Redesigning a Two-Helix Minibinder Against an Atribacterota Nuclease-Like Domain

The surface to keep in mind is a helical stretch of the target, greasy in some places and thick with positive charge in others. The target is the Phage-Barnase-EndoU-ColicinE5/D-RelE like nuclease 2 domain-containing protein from Atribacterota, and the sequence shown may be only one domain of it. The binder, an 82-residue minibinder, laid two of its helices against that stretch. Every structure and every binding outcome described here came out of a predictive model; nothing was measured in a laboratory.

Target sequence: MEIVCFPSDIDPDGKLYVDEKLEKYKRDYLTYILQFKDAERKLRRDIDREQFDIYVRTEHITYIDGELWEFRFPKQSKRGVLRVYFAFSTIKNDKIILFDCEVKTKKQSNTKTAMKRLRIYRKWEKEVKNHEGKKPKGSI

Starting binder sequence: SLHEEAEDLLDEAVEILLPKIEKAERAGKRGSRRMRTLLRVARVVLRIMDEIEAAERSGPNDEEAEARIEKLEAIIEFLENN

Predicted structure:
């Protein structure tokens, strides 16, 4: 499975929002970051979504709403839970894009930033699909 | 390859480390000398993860991979004995 950080596909020189925010969490939530980074490495080597399905069954990955999903590490804790918001690519199979993350003690997810970035990404995907559909025949 | 060996050792180190951290947290030992030691190891493991990710993008180097293998073997030995 390919994992990329928004906005890398749209703007290769852009700020990698999730990566930078995770770096800030290392001070107070080191073990949460370790668990997430381990999950990323396992998912990048995943075959036929076997590891992804394990994370869904163990509630380390959950569906939120619309097209948005989240990682959760740990599953629960009084100190809070790291949530990493993502969605699947509509252009490439077995690719996900990370849009935002947060550590929260409250059960309710704060998905506003992730949804905004997802909307931008979906517009870009639509433009990519339209360009591919308009390729000149015989390409000169 | 040496890079792939380093990745396998990293997986092993994390598999040993995380349960030890969880056990110490459940036992209420968050301020203990043991927890501080485990967190120092976690910082080193995370640094090695970041180095491996960067090497995948820029192309693996055998000398760097061998150095990571040595560090990870030492970490695993420490965790198994403590």
């Amino acid at each position: 499975m390919e994992i990329v950080c928004f906005p890398s596909d749209i703007d290769p020189d852009g700020k990698l929002y999730v990566d930078e925010k995770l770096e800030k969490y290392k001070r107070d939530y080191l073990t949460y970051i370790l668990q997430f980074k381990d999950a990323e490495r396992k998912l990048r080597r995943d075959i036929d979504r076997e590891q992804f399905d394990i994370y869904v069954r163990t509630e380390h990955i959950t569906y939120i709403d619309g097209e948005l999903w989240e990682f959760r590490f740990p599953k629960q804790s009084k100190r809070g839970v790291l949530r990493v918001y993502f969605a699947f690519s509509t252009i490439k199979n077995d690719k996900i894009i990370l849009f935002d993350c947060e550590v929260k003690t409250k059960k309710q997810s704060n998905t506003k930033t992730a949804m905004k970035r997802l909307r931008i990404y979906r517009k870009w995907e639509k433009e990519v699909k339209n360009h591919e559909g308009k390729k000149p025949k015989g390409s000169i | 390859s040496l890079h792939e060996e380093a990745e396998d050792l990293l997986d092993e180190a994390v598999e040993i480390l995380l349960p030890k951290i969880e056990k110490a947290e459940r036992a209420g030992k968050r301020g203990s000398r043991r927890m501080r030691t485990l967190l120092r190891v976690a910082r080193v493991v995370l640094r090695i993860m970041d180095e491996i990710e960067a090497a995948e993008r820029s192309g693996p180097n055998d000398e760097e991979a061998e150095a990571r293998i040595e560090k990870l073997e030492a970490i695993i030995e420490f965790l198994e004995n403590n």

On the target, the nonpolar part of the site was built from Leu30, Ile33 and Leu34, with Thr31 and Gln35 nearby. The charged part held Lys37, Arg41, Lys42, Arg44 and Arg45, with one acidic residue, Asp38, among them. Lys26 added another positive charge, and Arg79 reached in from a loop.

On the binder, helix 1 supplied Glu7, Leu10, Asp11, Val14, Leu18 and Ile21. Helix 2 supplied Leu39, Ala42, Arg43, Leu46, Met49, Asp50 and Glu53. Arg30, in a loop, lay against the target's Arg79. Mutations were tried one after another, each on the best design so far, which I will call the incumbent.

1. The first variant carried L10A, and its predicted affinity was much lower, so the starting design remained the incumbent. Leu10 sat on the binder's helix 1 and packed against the target's Arg41. Alanine at that position made no lasting contact with the target. Elsewhere, the binder's Asp8 gained a salt bridge with target Arg45, and Val14 picked up packing on Leu34, while Met49 lost its packing there. A likely reason for the drop is size: alanine is too short to replace the nonpolar surface that leucine laid over the arginine.

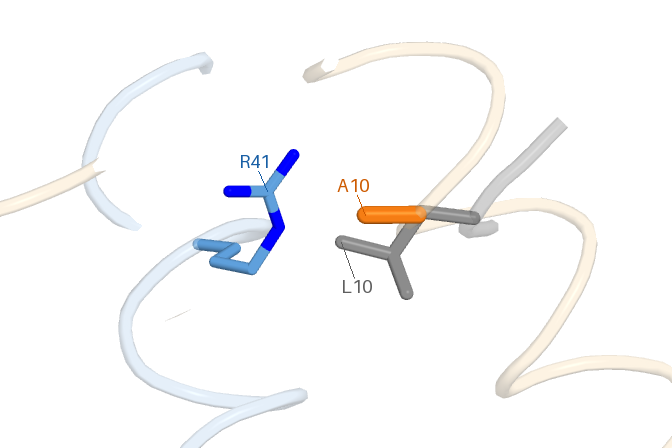
Close-up of L10A, with the old side chain in gray, the new one in orange and the target's Arg41 in blue. In every panel, a dashed line is a polar contact in that particular model; some don't hold up in repeat predictions, and the text doesn't count them.

2. Next came D11V, also on helix 1, and it was predicted to bind worse; the incumbent stayed. Asp11 had formed salt bridges with the target's Arg41 and Arg45, although it also sat near Asp38, a like charge. Valine kept only a marginal touch on Arg45. The binder's Glu7 lost its backbone hydrogen bond to Arg41, and Met49 lost packing on Leu34 and Asp38. The inference is about charge: valine cannot pair with an arginine.

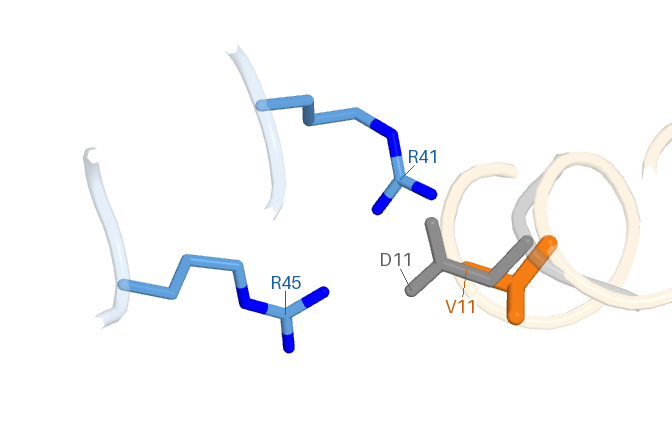
Close-up of D11V beside the target's Arg41 and Arg45.

3. The third variant tested V44T on helix 2, a mutation predicted to be neutral, and it was not carried forward. Neither the valine nor the threonine had a steady contact with the target. The one recorded change was at a neighbour, Met49, which no longer packed on target Leu34. Since residue 44 did not touch the target, a small swap from nonpolar to polar probably had little to act on.

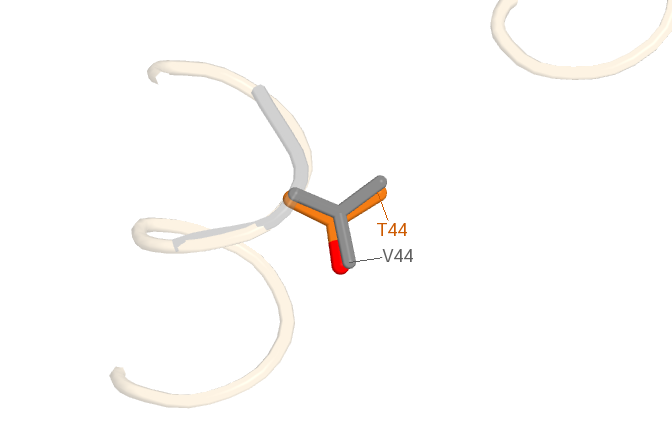
Close-up of V44T, where no target residue is close enough to be drawn.

4. With L39M, on helix 2, predicted affinity hardly moved, and the incumbent was kept. Leu39 packed on the target's Leu30. Methionine held that contact and added Thr31. Both side chains are nonpolar and of similar size, which may be why one stood in for the other so easily.

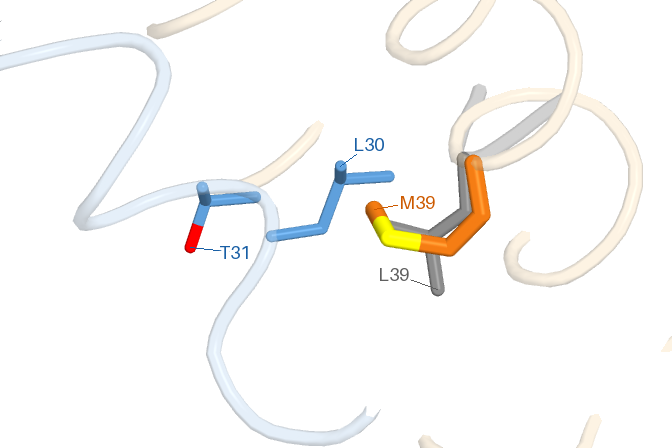
Close-up of L39M beside the target's Leu30 and Thr31.

5. The mutation E53R gave stronger predicted binding, and the variant became the new incumbent. Glu53, on helix 2, had made a salt bridge with the target's Arg44. Arginine reversed the charge, so it now sat close to a like charge, though it also packed on Arg44. At the same time, the binder's Glu7 gained a salt bridge with target Arg41. Losing a salt bridge and placing two arginines together would not normally look promising, and these contacts do not fully explain the gain.

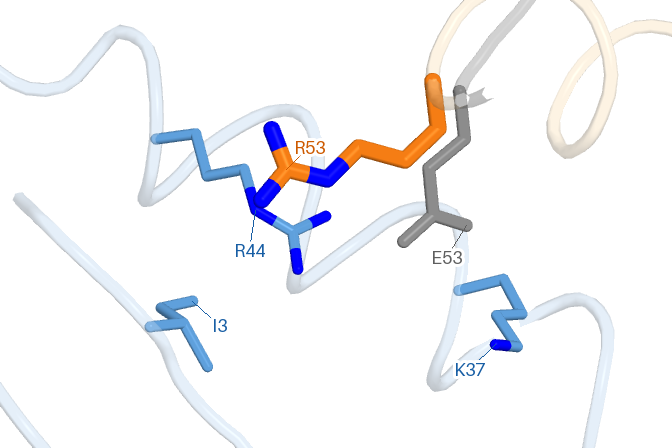
Close-up of E53R beside the target's Ile3, Lys37 and Arg44.

6. On that new incumbent, V14T was predicted to be deleterious and was dropped. Val14, on helix 1, packed against the target's Asp38. Threonine kept the packing and even added a hydrogen bond to Asp38, yet the modelled interaction got weaker. The two side chains are close in size, so the likelier cost is polarity: a nonpolar side chain seemed to suit this spot better, even beside an acidic residue.

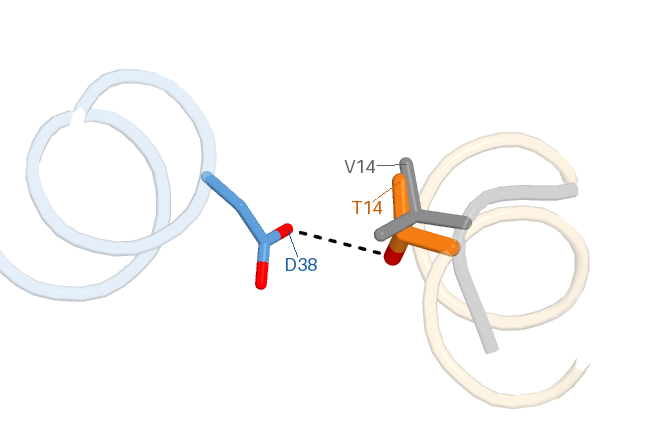
Close-up of V14T beside the target's Asp38.

7. L18M, further along helix 1, left predicted binding about where it was, and the incumbent did not change. Leu18 had packed on the target's Leu34 and Gln35; methionine kept Gln35 but not Leu34. As one flexible nonpolar side chain replaced another, the loss of that single contact apparently mattered little.

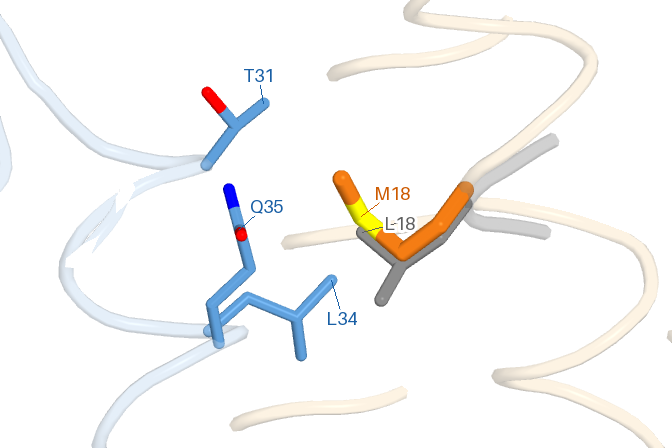
Close-up of L18M beside the target's Thr31, Leu34 and Gln35.

8. For E7D, near the start of helix 1, the prediction was again neutral, and the mutation was not kept. Glu7 used its backbone to hydrogen-bond with the target's Arg41, and its side chain formed a salt bridge with the same residue. Aspartate preserved both and added a salt bridge with Arg45. The negative charge was unchanged, which fits the flat result, but the extra salt bridge brought no visible predicted benefit.

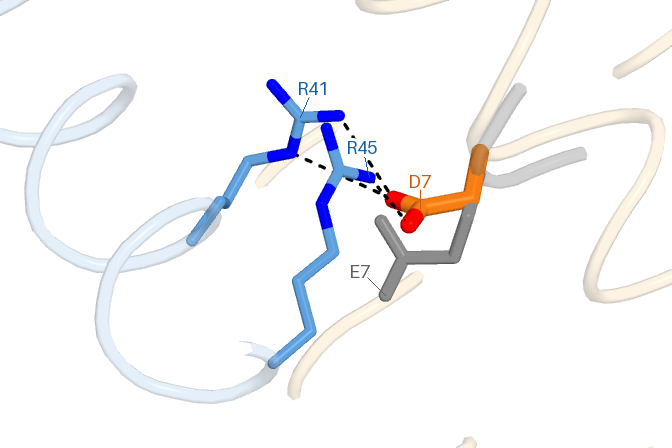
Close-up of E7D beside the target's Arg41 and Arg45.

9. R43V, on helix 2, was also predicted to bind about as well as the incumbent, which stayed in place. Arg43 packed on the target's Leu30, and so did valine. The arginine's charge had no recorded partner on the target, so removing it plausibly cost nothing as long as the packing survived.

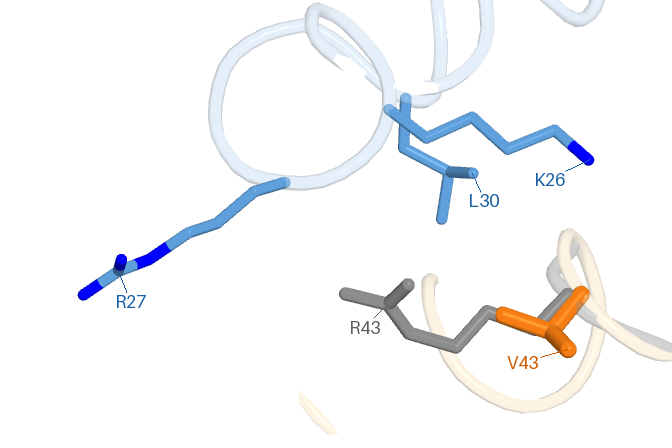
Close-up of R43V beside the target's Lys26, Arg27 and Leu30.

10. A second mutation at residue 14, V14H, made predicted affinity much lower, and the incumbent stood. Histidine packed on the target's Leu34 as well as Asp38 and formed a hydrogen bond to Asp38. On paper that was more contact than valine had made. As with threonine at this position, though, a polar replacement was predicted to lose ground despite its new hydrogen bond. Histidine is also bulkier, which may have added to the penalty.

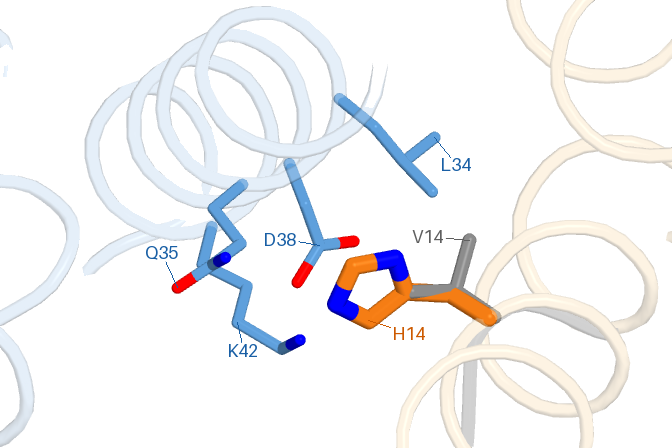
Close-up of V14H beside the target's Leu34, Gln35, Asp38 and Lys42.

11. Residue 11 came up again as D11I, and the modelled interaction became far weaker, so this variant was set aside. Isoleucine packed on the target's Arg45, but the salt bridges that Asp11 had made with Arg41 and Arg45 were gone. There were gains elsewhere: the binder's Val14 and Leu17 packed on Leu34, and Asp50 formed a salt bridge with Lys37. They did not rescue the prediction. Like valine before it, isoleucine offered a nonpolar side chain where the arginines had been met by a charged one.

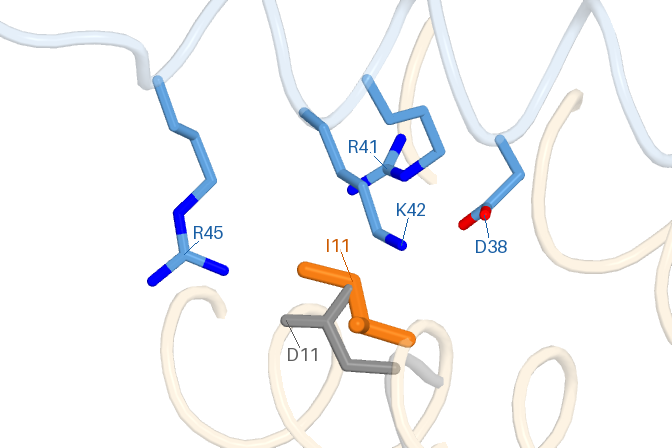
Close-up of D11I beside the target's Asp38, Arg41, Lys42 and Arg45.

12. L46F, in the middle of helix 2, was predicted to bind worse, and the incumbent held. Leu46 packed on the target's Leu30, Ile33, Leu34 and Lys37. Phenylalanine kept all four and added Lys26. Meanwhile the binder's Met49 lost its packing on Lys37, and Asp50 no longer sat near Glu23, a like charge. More contacts did not mean a better prediction here; perhaps the larger aromatic ring was simply a poorer fit than leucine.

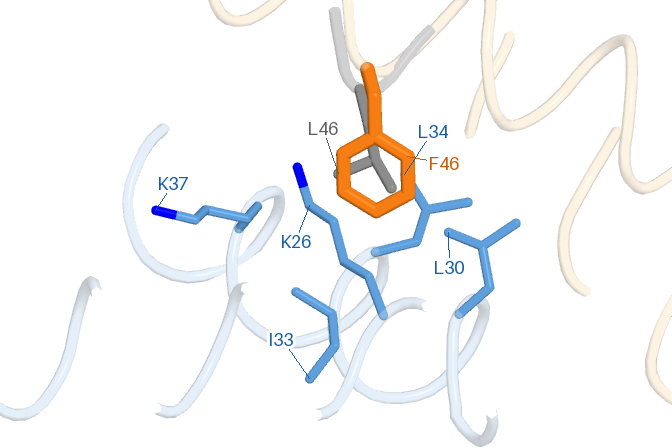
Close-up of L46F beside the target's Lys26, Leu30, Ile33, Leu34 and Lys37.

13. With E7K, predicted binding was weaker, and the mutation was not carried forward. Lysine retained only a slight contact with the target's Arg41, losing both the backbone hydrogen bond and the salt bridge that Glu7 had made. The binder's Leu17 did gain packing on Leu34. Charge offers the simplest explanation: lysine put a positive side chain next to a positive patch.

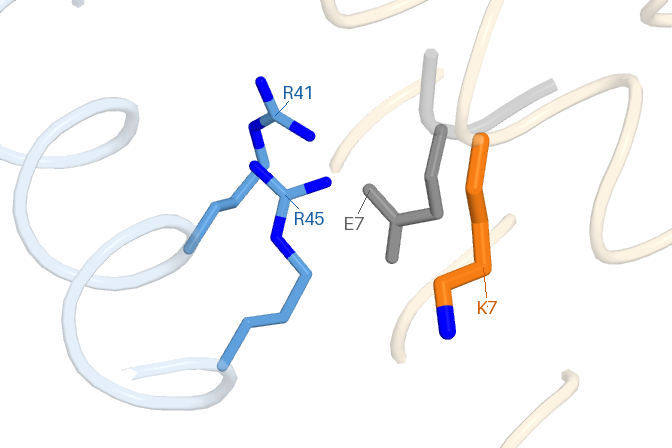
Close-up of E7K beside the target's Arg41 and Arg45.

14. R30D, in the binder's loop, was predicted to be neutral, and the incumbent was retained. Arg30 had packed on the target's Arg79 while sitting close to its like charge. Aspartate made no steady contact at all. Packing and an unfavourable charge pairing disappeared together, so the two effects may roughly have cancelled.

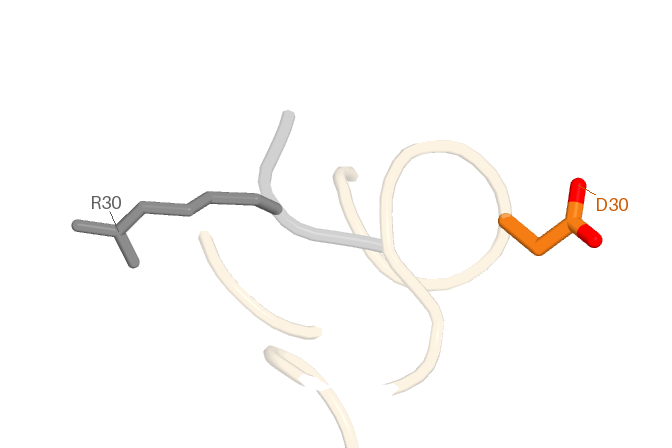
Close-up of R30D, with the old binder laid onto the new pose and no target residue close enough to be drawn.

15. Residue 7 was tried once more, as E7H, and this time predicted affinity was higher; the variant became the new incumbent, carrying E53R as well. The backbone hydrogen bond to the target's Arg41 remained. In place of the salt bridge, histidine's side chain formed a hydrogen bond to Arg41 and packed on both Arg41 and Arg45. The binder's Asp11 lost its salt bridge with Arg45 but kept the one with Arg41. An aromatic, polar ring can both stack against arginine and hydrogen-bond, which may be why it suited this spot.

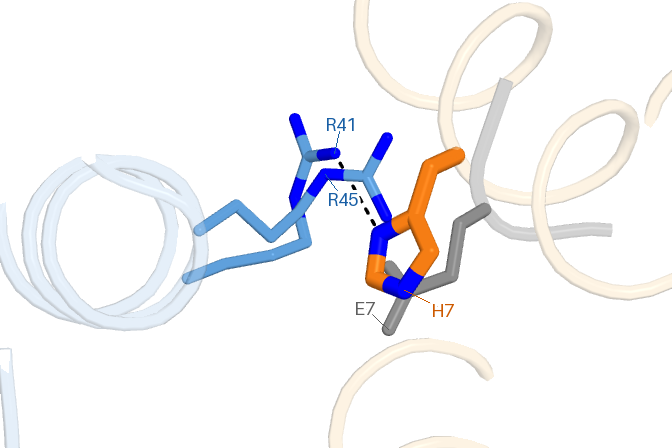
Close-up of E7H beside the target's Arg41 and Arg45.

16. On the updated incumbent, D11T left predicted binding essentially level, and it was not adopted. Asp11 had a salt bridge with the target's Arg41 and still lay near Asp38. Threonine replaced the salt bridge with a hydrogen bond to Arg41. Unlike valine and isoleucine, it kept a polar link to that arginine, which may explain its milder result, although those two were tested on earlier incumbents.

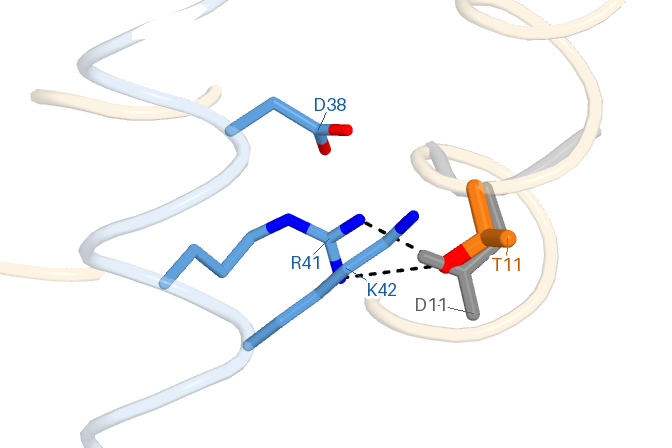
Close-up of D11T beside the target's Asp38, Arg41 and Lys42.

17. S1G, at the binder's very first residue, was predicted to make no real difference, so the incumbent went on unchanged. Serine had no steady contact with the target, and neither did glycine. With nothing at the interface to alter, a neutral prediction is unsurprising.

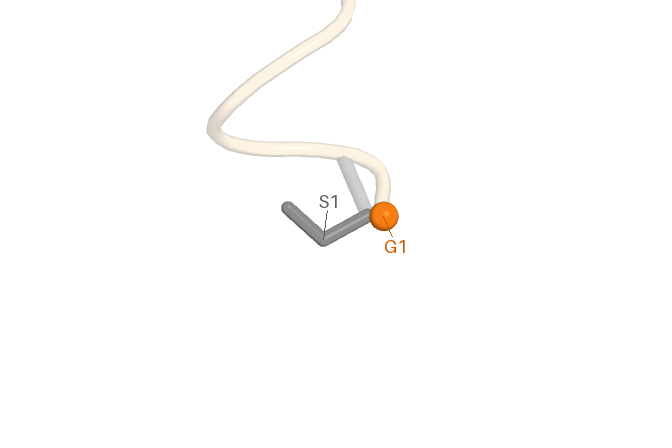
Close-up of S1G, where no target residue is close enough to be drawn.

18. L39M was then repeated on the newer incumbent, and once again predicted affinity stayed about the same; the mutation was not kept. Methionine packed on the target's Leu30 and Thr31, where leucine had packed on Leu30 alone. The binder's Leu18 lost its packing on Leu34. The earlier reading still held: the two nonpolar side chains were nearly interchangeable here.

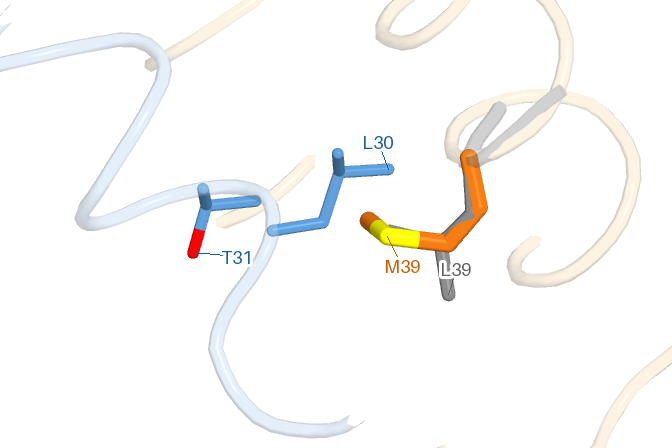
Close-up of L39M, tested on the later incumbent, beside the target's Leu30 and Thr31.

The best design overall was therefore the starting binder with E7H + E53R, and its predicted affinity was far higher than that of the start.

Final binder sequence: SLHEEAHDLLDEAVEILLPKIEKAERAGKRGSRRMRTLLRVARVVLRIMDEIRAAERSGPNDEEAEARIEKLEAIIEFLENN

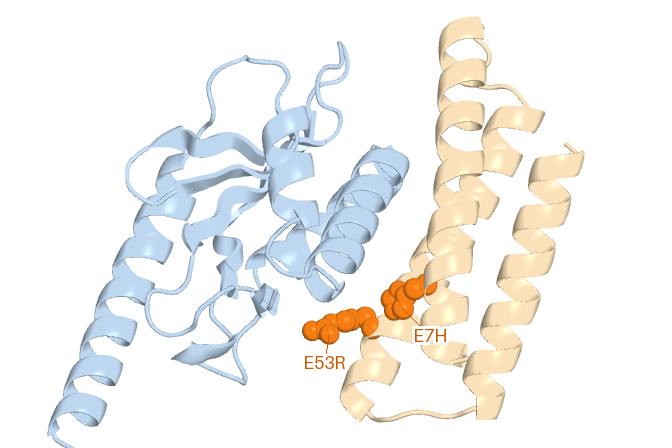
The whole final complex, with the target in pale blue, the binder in pale orange and the side chains that differ from the start as orange spheres.

What, then, did this target seem to want from a binder? Along helix 1, the predictions favored a sizeable nonpolar side chain at residue 10, over the target's Arg41, and valine at residue 14, beside Asp38. Both polar replacements at 14 were predicted to do worse, even with a hydrogen bond gained. Residue 11 called for a side chain that could engage Arg41 through charge or a hydrogen bond; purely nonpolar ones fared badly.

Residue 7 favored histidine against Arg41 and Arg45. Glutamate and aspartate were about equal to each other, and lysine, with its positive charge, was best avoided. On helix 2, the predictions favored leucine over phenylalanine at residue 46, in the greasy part of the site, while residue 39 accepted leucine or methionine. Arginine at residue 53 was favored over glutamate, but the reason remains unclear, so it is poor grounds for a general rule about placing arginines together.

The wider lesson is that counting contacts was not enough. V14H and L46F both touched more of the target and were still predicted to bind worse. For this surface, the predictions favor nonpolar side chains of the right size over the greasy patch and beside Asp38, and polar, acidic or aromatic partners for the arginines, chosen position by position.